Target, the DUF5640 domain-containing protein from Bacilli: MSCFAFFTIFLLTACGASTQDNLQSQKWNVVATNGEAYTASFGQDTITFTFAGISMGFSYSIDGDVLTMERQDSDEGPISFNIEKNSDEYTFTAQTEDVKDQYGDLTLSEAK

Starting nanobody, numbered sequentially along its chain: EVQLVESGGGLVQAGGSLRLSCVASGIDSNLKFMAWYRQPPGNERDWVATIADDLTNAADSVKGRFTVSRDNAKNTLYLQMNSLEPEDTATYYCWDNHRRIWGQGTLVTVSS

In silico complex, binder last:
């Protein structure tokens, strides 16, 4: 049973480290195609979206160019986005119509 | 054009109650991400209460006394204000995060 941490380290080092490190390095302004706007902060394993006194926490992981996240206080299942970097912005494109209807596609720009 | 119209303000004695309404006019009101703010005379606009999807929160100064709710069939956001205090005197505004617009405001005056 002592090898799980070793195995997990191998799986994480190849694909998501530089993208996840960059997302974690700062706060982001988020604009969604559904019209909503938030700020986002990426922790080690949690994204916090903040709107007007409400913070919504999502557990997340990045595997290659796919972000998967799950709302911590809900029965909703995991939701996934394709990540694309465009210059100094990120675009998270919803993988399903349900995710797009509920969350939209997201554009992340640096929060100053 | 999309507009937010607040109503229900007025003069009320301390300890009394008021219910504010914010009616959204326009084609696509879903009222999922809405907030109430207030501006006391001579002061800046302060956050009061937020509804975001199925979550609500309120500022500490009004928690337990003010409740935000919505009725999507009527395109209306509500703020139920109980146990009113003179310090609650302000112009109250609703904010629609989806459209990023403010209402025109409704004045609440709480007398001692």
């Amino acid at each position: 049973m002592s090898c799980f941490a070793f195995f997990t380290i191998f799986l994480l080092t190849a694909c998501g480290a530089s993208t996840q490190d960059n997302l974690q390095s700062q706060k982001w302004n988020v604009v969604a195609t559904n019209g909503e706007a938030y700020t986002a902060s990426f922790g080690q394993d949690t994204i916090t979206f903040t709107f007007a006194g409400i913070s919504m926490g999502f557990s997340y992981s990045i595997d290659g160019d796919v972000l998967t996240m799950e709302r911590q206080d809900s029965d909703e299942g995991p939701i996934s986005f394709n990540i694309e970097k465009n210059s100094d912005e990120y675009t998270f494109t919803a993988q399903t119509e349900d995710v797009k209807d509920q969350y939209g596609d997201l554009t992340l720009s640096e929060a100053k | 054009e999309v507009q937010l119209v607040e109503s229900g303000g007025g003069l009320v004695q301390a300890g009394g109650s008021l219910r504010l309404s914010c009616v959204a006019s326009g084609i696509d009101s879903n009222l999922k991400f809405m907030a109430w703010y207030r501006q006391p005379p001579g002061n800046e606009r302060d956050w009061v209460a937020t509804i975001a999807d199925d979550l609500t929160n309120a500022a500490d100064s009004v928690k337990g006394r003010f409740t935000v709710s919505r009725d999507n069939a009527k395109n209306t956001l509500y703020l139920q204000m109980n146990s009113l205090e003179p310090e609650d005197t302000a112009t109250y505004y609703c904010w629609d995060n989806h459209r990023r617009i403010w209402g025109q405001g409704t004045l609440v005056t709480v007398s001692s």

All structures and effects on binding described here are computed predictions, not laboratory measurements.

## Round 1

Problem: What does K32R+H98R, in CDR1 and CDR3, do for the starting nanobody?

Solution: It ranks higher and becomes the parent sequence. Lys32 had no steady partner, but Arg32 forms a salt bridge with the target's Glu36 and a hydrogen bond to its Gln102 backbone. Arg98 gives up the histidine's hydrogen bonds to target Asn34 and Glu36 for a second salt bridge with Glu36. Charge pairing probably helps, though neither mutation can be credited alone.

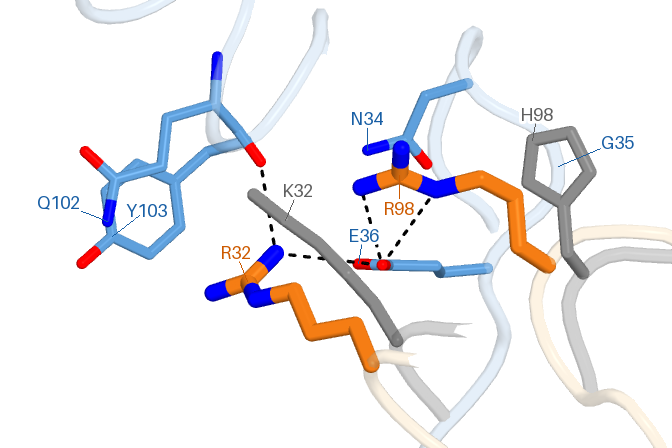
K32R+H98R near target Asn34, Glu36 and Gln102, with old side chains gray, new ones orange and target residues blue. Here and below, any dashes link polar atoms that lie close in one sampled model; only those that persist from model to model count as bonds in the text.

## Round 2

Problem: How does A52D+D53S fare in CDR2?

Solution: The variant ranks far lower, and the model cannot place it reliably. In the parent, Ala52 rests against target Ile54, while Asp53 touches target Met56 and pairs with Arg71. Putting a charge beside the greasy Ile54 is a plausible cost.

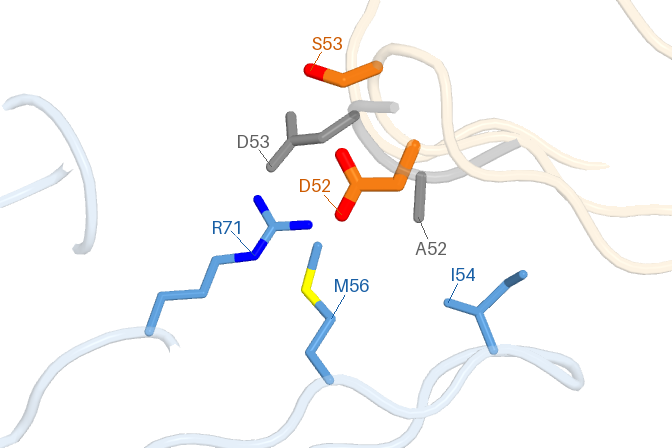
A52D+D53S overlaid on the parent's pose, near target Ile54, Met56 and Arg71.

## Round 3

Problem: What follows from T56R+N97Q+R98L, spanning CDR2 and CDR3?

Solution: The design ranks far lower, with no trustworthy binding mode. The parent's Thr56 only grazes target Ile54, but Asn97 hydrogen-bonds to the target's Ala37 backbone and touches Phe51. A longer glutamine may misplace that bond, and leucine cannot reproduce Arg98's salt bridge.

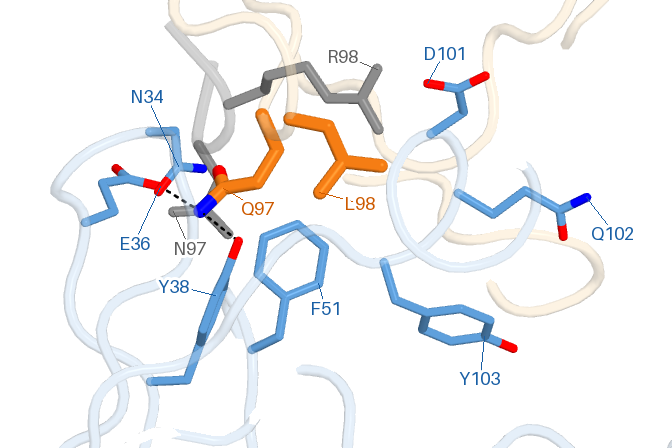
N97Q+R98L near target Glu36, Tyr38 and Phe51.

## Round 4

Problem: F33L+N57M+R98Y alters all three CDRs. Where does it land?

Solution: It ranks far lower, and its placement is uncertain. The parent's Phe33 lies against target Glu36, Tyr38, Phe51 and Met56, and leucine offers less surface. Methionine cannot copy Asn57's hydrogen bond to the target's Gly53 backbone, and tyrosine lacks Arg98's charge. Any of these could contribute.

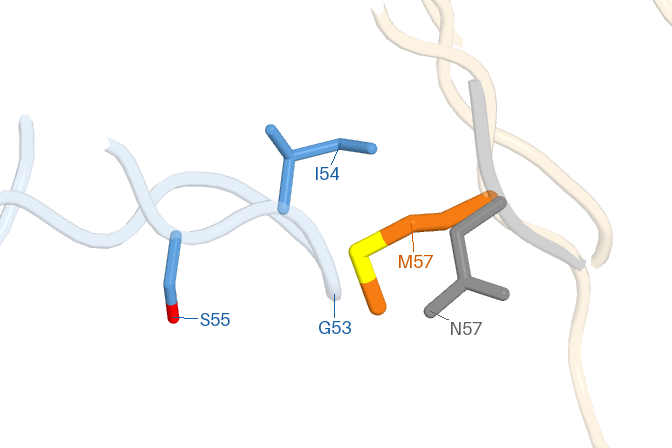
N57M overlaid on the parent's pose, near target Gly53 and Ile54.

## Round 5

Problem: What happens with T50N alone in CDR2?

Solution: This single mutation ranks far lower and leaves the docking unresolved. The binder's Thr50 nestles against target Phe51, Ala52 and Ile54 and hydrogen-bonds to that alanine's backbone. Asparagine, larger and more polar, probably fits this mostly nonpolar spot badly.

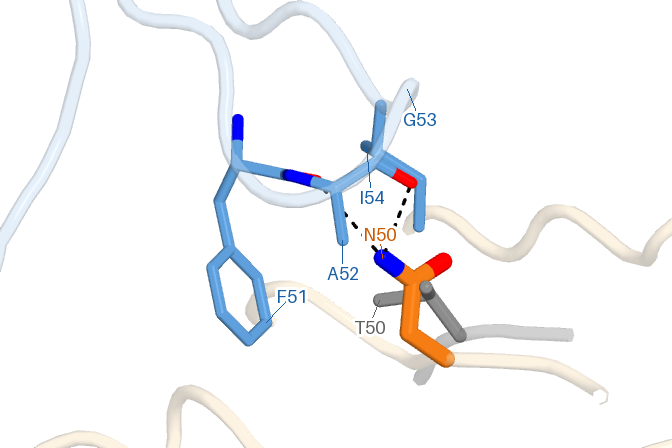
T50N near target Phe51, Ala52 and Ile54.

## Round 6

Problem: How does an aromatic ring in CDR2, L55Y, compare with the parent?

Solution: It ranks lower. Tyr55 keeps the leucine's contacts with target Ile54 and Met56 and adds a hydrogen bond to Asp73. The contacts alone do not explain the drop.

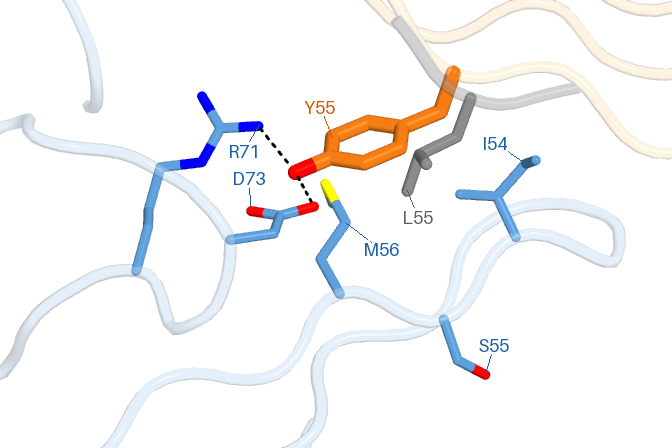
L55Y near target Ile54, Met56 and Asp73.

## Round 7

Problem: And what about a positive charge there, L55R?

Solution: Arginine also ranks lower. It forms a salt bridge with target Asp73 and still touches Ile54, but leaves Met56. Elsewhere, the binder's Asn97 gains a hydrogen bond to target Glu36 while Arg32 loses its salt bridge there. Reaching Asp73 seems not to repay these losses.

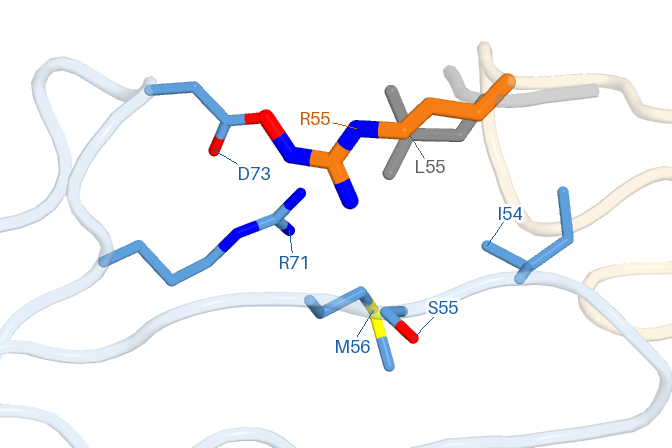
L55R near target Ile54, Met56 and Asp73.

## Round 8

Problem: What comes of replacing two CDR3 arginines through R98N+R100S?

Solution: The pair ranks far lower, without a dependable pose. The parent's Arg100 only brushes target Gly35, Glu36 and Ala37, so losing Arg98's salt bridge to Glu36 is the likelier cause.

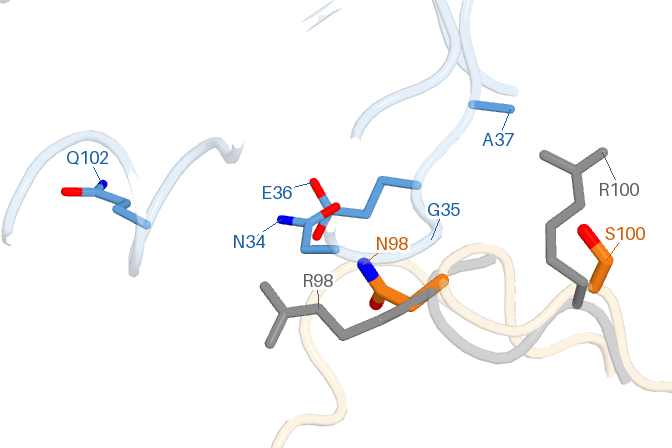
R98N+R100S overlaid on the parent's pose, near target Gly35, Glu36 and Ala37.

## Round 9

Problem: D53I trades an acid for a hydrophobic residue in CDR2. How does it do?

Solution: It ranks higher and is carried forward as the parent sequence. Ile53 gives up the salt bridge to target Arg71 but stays against Met56, whose nonpolar side chain probably suits it better than aspartate. Meanwhile, the binder's Phe33 leaves Met56, and Arg98 gains a hydrogen bond to the target's Asn34 backbone and contact with Gly35.

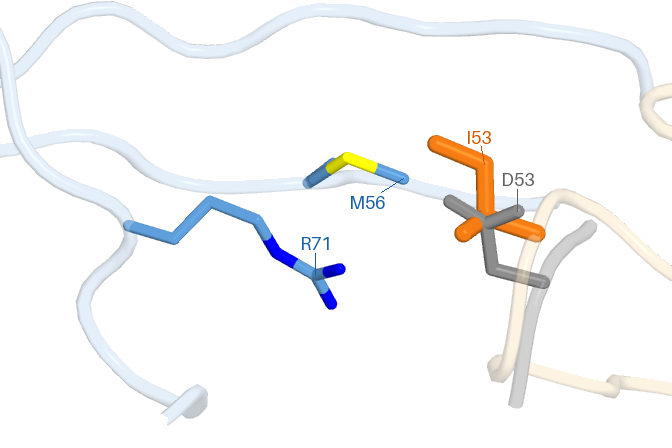
D53I near target Met56 and Arg71.

## Round 10

Problem: What is the effect of shrinking three CDR1 and CDR2 side chains with F33L+M34A+L55V?

Solution: The trio ranks higher and becomes the new parent. Each smaller residue keeps its predecessor's partners on the target: Leu33 meets Glu36 and Phe51, Ala34 grazes Phe51, and Val55 meets Ile54 and Met56. The binder's Arg98 now lies against target Asn34 and holds a salt bridge to Glu36. Less bulk may let the loops settle better, but no single mutation is isolated.

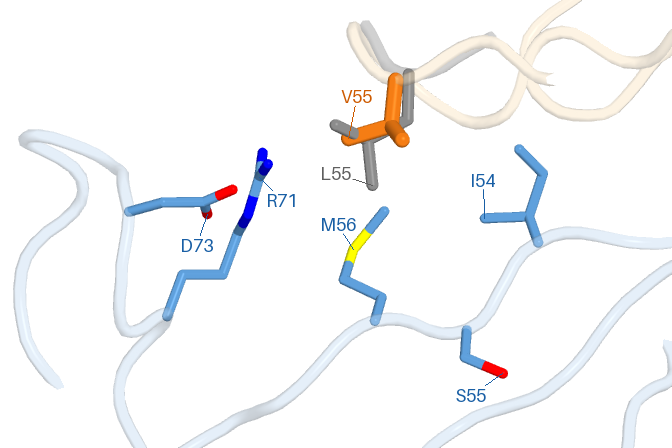
L55V near target Ile54 and Met56.

## Round 11

Problem: How does T50N behave in this new parent?

Solution: Again it ranks far lower. Asn50 hydrogen-bonds to the target's Phe51 backbone and touches Ile54, but loses the threonine's snug contact with Phe51 and Ala52 and its bond to the latter. The binder's framework Trp47 also loses its hold on target Ala52 and Gly53, suggesting that asparagine disturbs this whole turn.

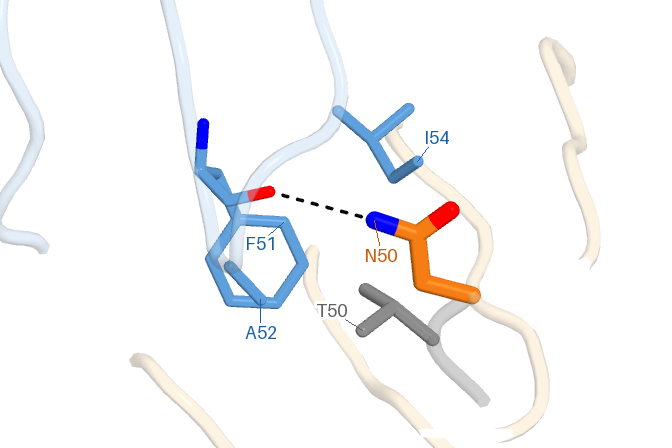
T50N near target Phe51, Ala52 and Ile54.

## Round 12

Problem: L33F+V55M enlarges two side chains. What results?

Solution: The design ranks far lower. Phe33 keeps target Glu36 and Phe51 and adds Tyr38, while Met55 keeps Ile54 and Met56. With no partner lost, the contacts give no explanation, though extra bulk may fit less comfortably.

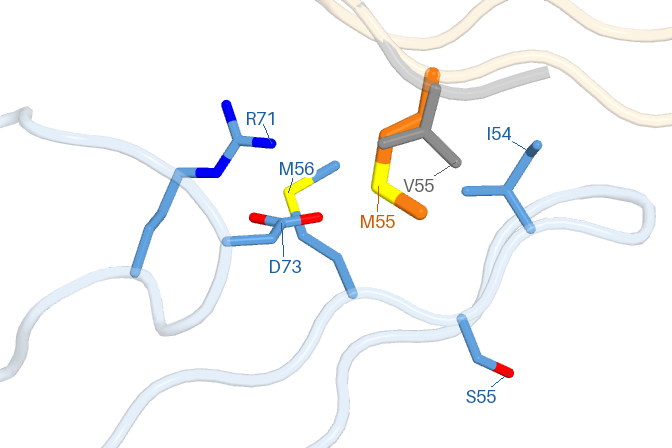
V55M near target Ile54 and Met56.

## Round 13

Problem: Where does T50G+I53S leave the ranking?

Solution: It ranks about level with the parent, which stays in place. Gly50 retains only a faint touch on target Ile54, and Ser53 still meets Met56. The binder's Trp47 loses its hydrogen bond to target Ala52, and Asn57 slips off Ile54. Possibly in compensation, the binder's Arg32, Leu33 and Ala35 gain contact with target Tyr103, Tyr38 and Phe51, respectively.

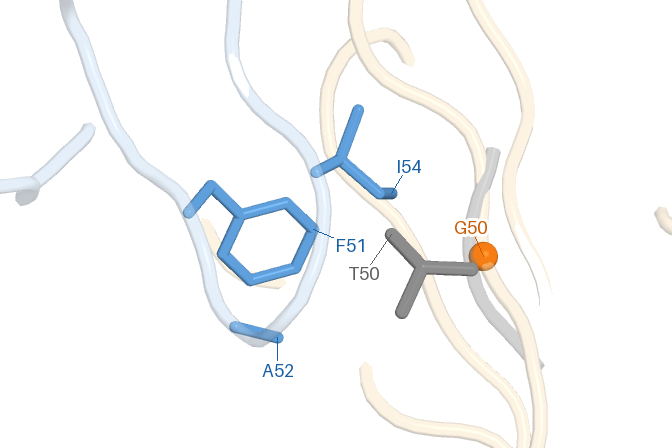
T50G near target Phe51, Ala52 and Ile54.

## Round 14

Problem: What do two threonines, V55T+R100T, bring to CDR2 and CDR3?

Solution: Together they rank far lower. Thr55 resembles valine in shape but is more polar, and it keeps target Ile54 while losing Met56. Thr100 has no steady partner, whereas Arg100 hydrogen-bonded to the target's Gly35 backbone. Either loss could matter.

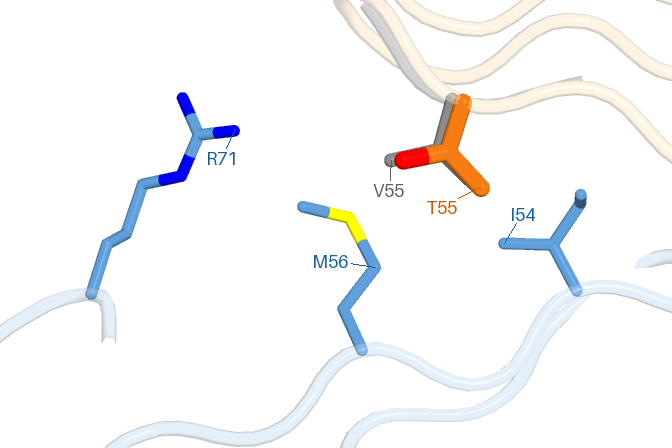
V55T near target Ile54 and Met56.

## Round 15

Problem: How does V55S fare by itself?

Solution: Serine ranks far lower. It hardly reaches target Ile54 and misses Met56. The binder's Ile53 also leaves Met56, and Arg98 loses its salt bridge, although Leu33 gains target Tyr38. Position 55 appears to need nonpolar surface to hold this patch together.

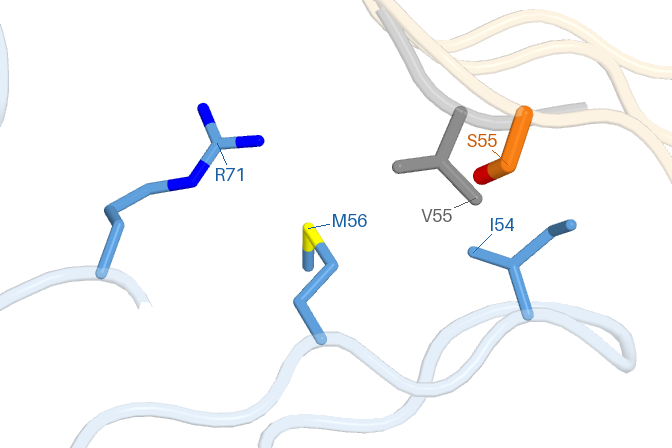
V55S near target Ile54 and Met56.

## Round 16

Problem: What does L33R+A34T do in CDR1?

Solution: This variant ranks far lower. Arg33 forms a salt bridge with target Glu36 and still touches Phe51, which Thr34, like alanine, only skims. However, the binder's Ile53 and Val55 both lose target Met56, and Arg98 loses Gly35. The added charge pair seems not to offset the looser packing.

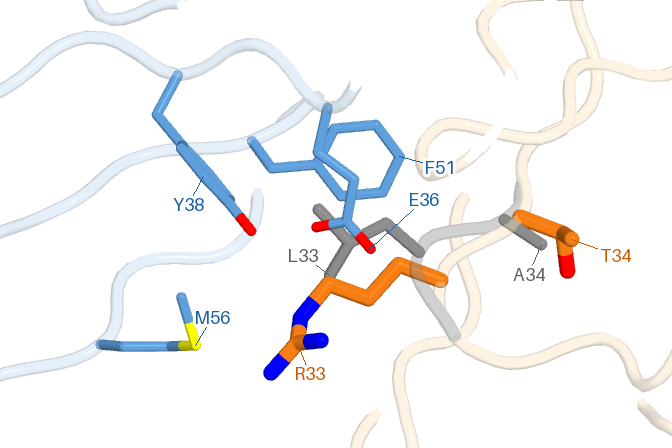
L33R+A34T near target Glu36, Phe51 and Met56.

## Round 17

Problem: How does A34L+N57A, in CDR1 and CDR2, compare?

Solution: It ranks far lower than the parent. The larger Leu34 still only grazes target Phe51. Ala57 stays against target Ile54 but cannot make the asparagine's hydrogen bond to the Gly53 backbone, and the binder's Val55 loses target Met56. The missing bond is a plausible cause, though Leu34 may share the blame.

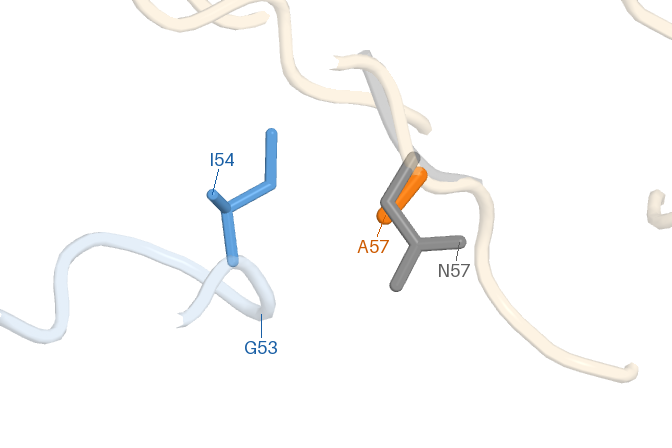
N57A near target Gly53 and Ile54.

## Round 18

Problem: What does R98L do on its own in CDR3?

Solution: Leucine ranks far lower. Arg98 lay along target Asn34, Gly35 and Glu36 and paired with the glutamate, while Leu98 touches only Gly35. This supports the idea that losing the arginine also hurt in rounds 3, 4 and 8.

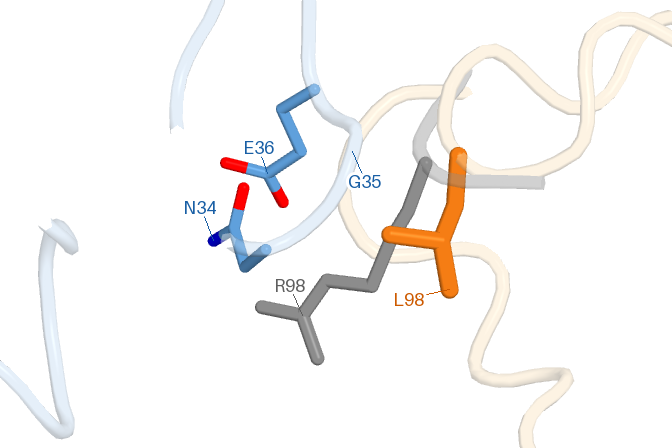
R98L near target Asn34, Gly35 and Glu36.

## The resulting design

The best design overall comes from round 10 and carries K32R+F33L+M34A+D53I+L55V+H98R. It ranks far higher than the start, and its interface is predicted with confidence.

Final sequence: EVQLVESGGGLVQAGGSLRLSCVASGIDSNLRLAAWYRQPPGNERDWVATIAIDVTNAADSVKGRFTVSRDNAKNTLYLQMNSLEPEDTATYYCWDNRRRIWGQGTLVTVSS

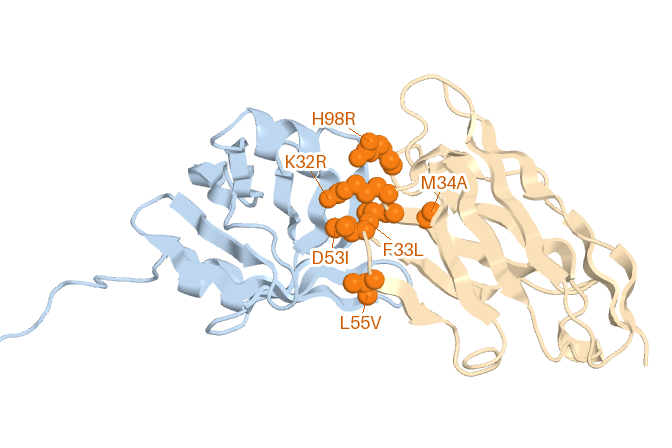
The final complex, with the target pale blue, the binder pale orange and side chains that differ from the start as orange spheres.

## What this target wants

The predictions favor positive charge around the target's Glu36, supplied by the binder's Arg32 and Arg98. Every replacement of Arg98 ranks far lower. Nearby, the binder's Asn97 and Arg100 hydrogen-bond to the target backbone at Ala37 and Gly35.

On the hydrophobic strand surface formed by target Phe51, Ile54 and Met56, the predictions favor modest nonpolar side chains: the binder's Leu33, Ala52, Ile53 and Val55, with a small Ala34 alongside. The binder's Trp95 also meets Phe51 and its Asp54 pairs with target Arg71, though neither is varied.

At the target's Ala52 and Gly53 turn, the favored design makes backbone hydrogen bonds through Trp47, Thr50 and Asn57. Glycine at binder position 50 is tolerated alongside Ser53, but asparagine is best avoided.

The predictions also disfavor polar, charged or bulky residues at binder position 55. Extra salt bridges are no guarantee of stronger predicted binding: designs that add one while loosening contact with target Met56 rank lower, and the D53I design ranks higher despite giving one up.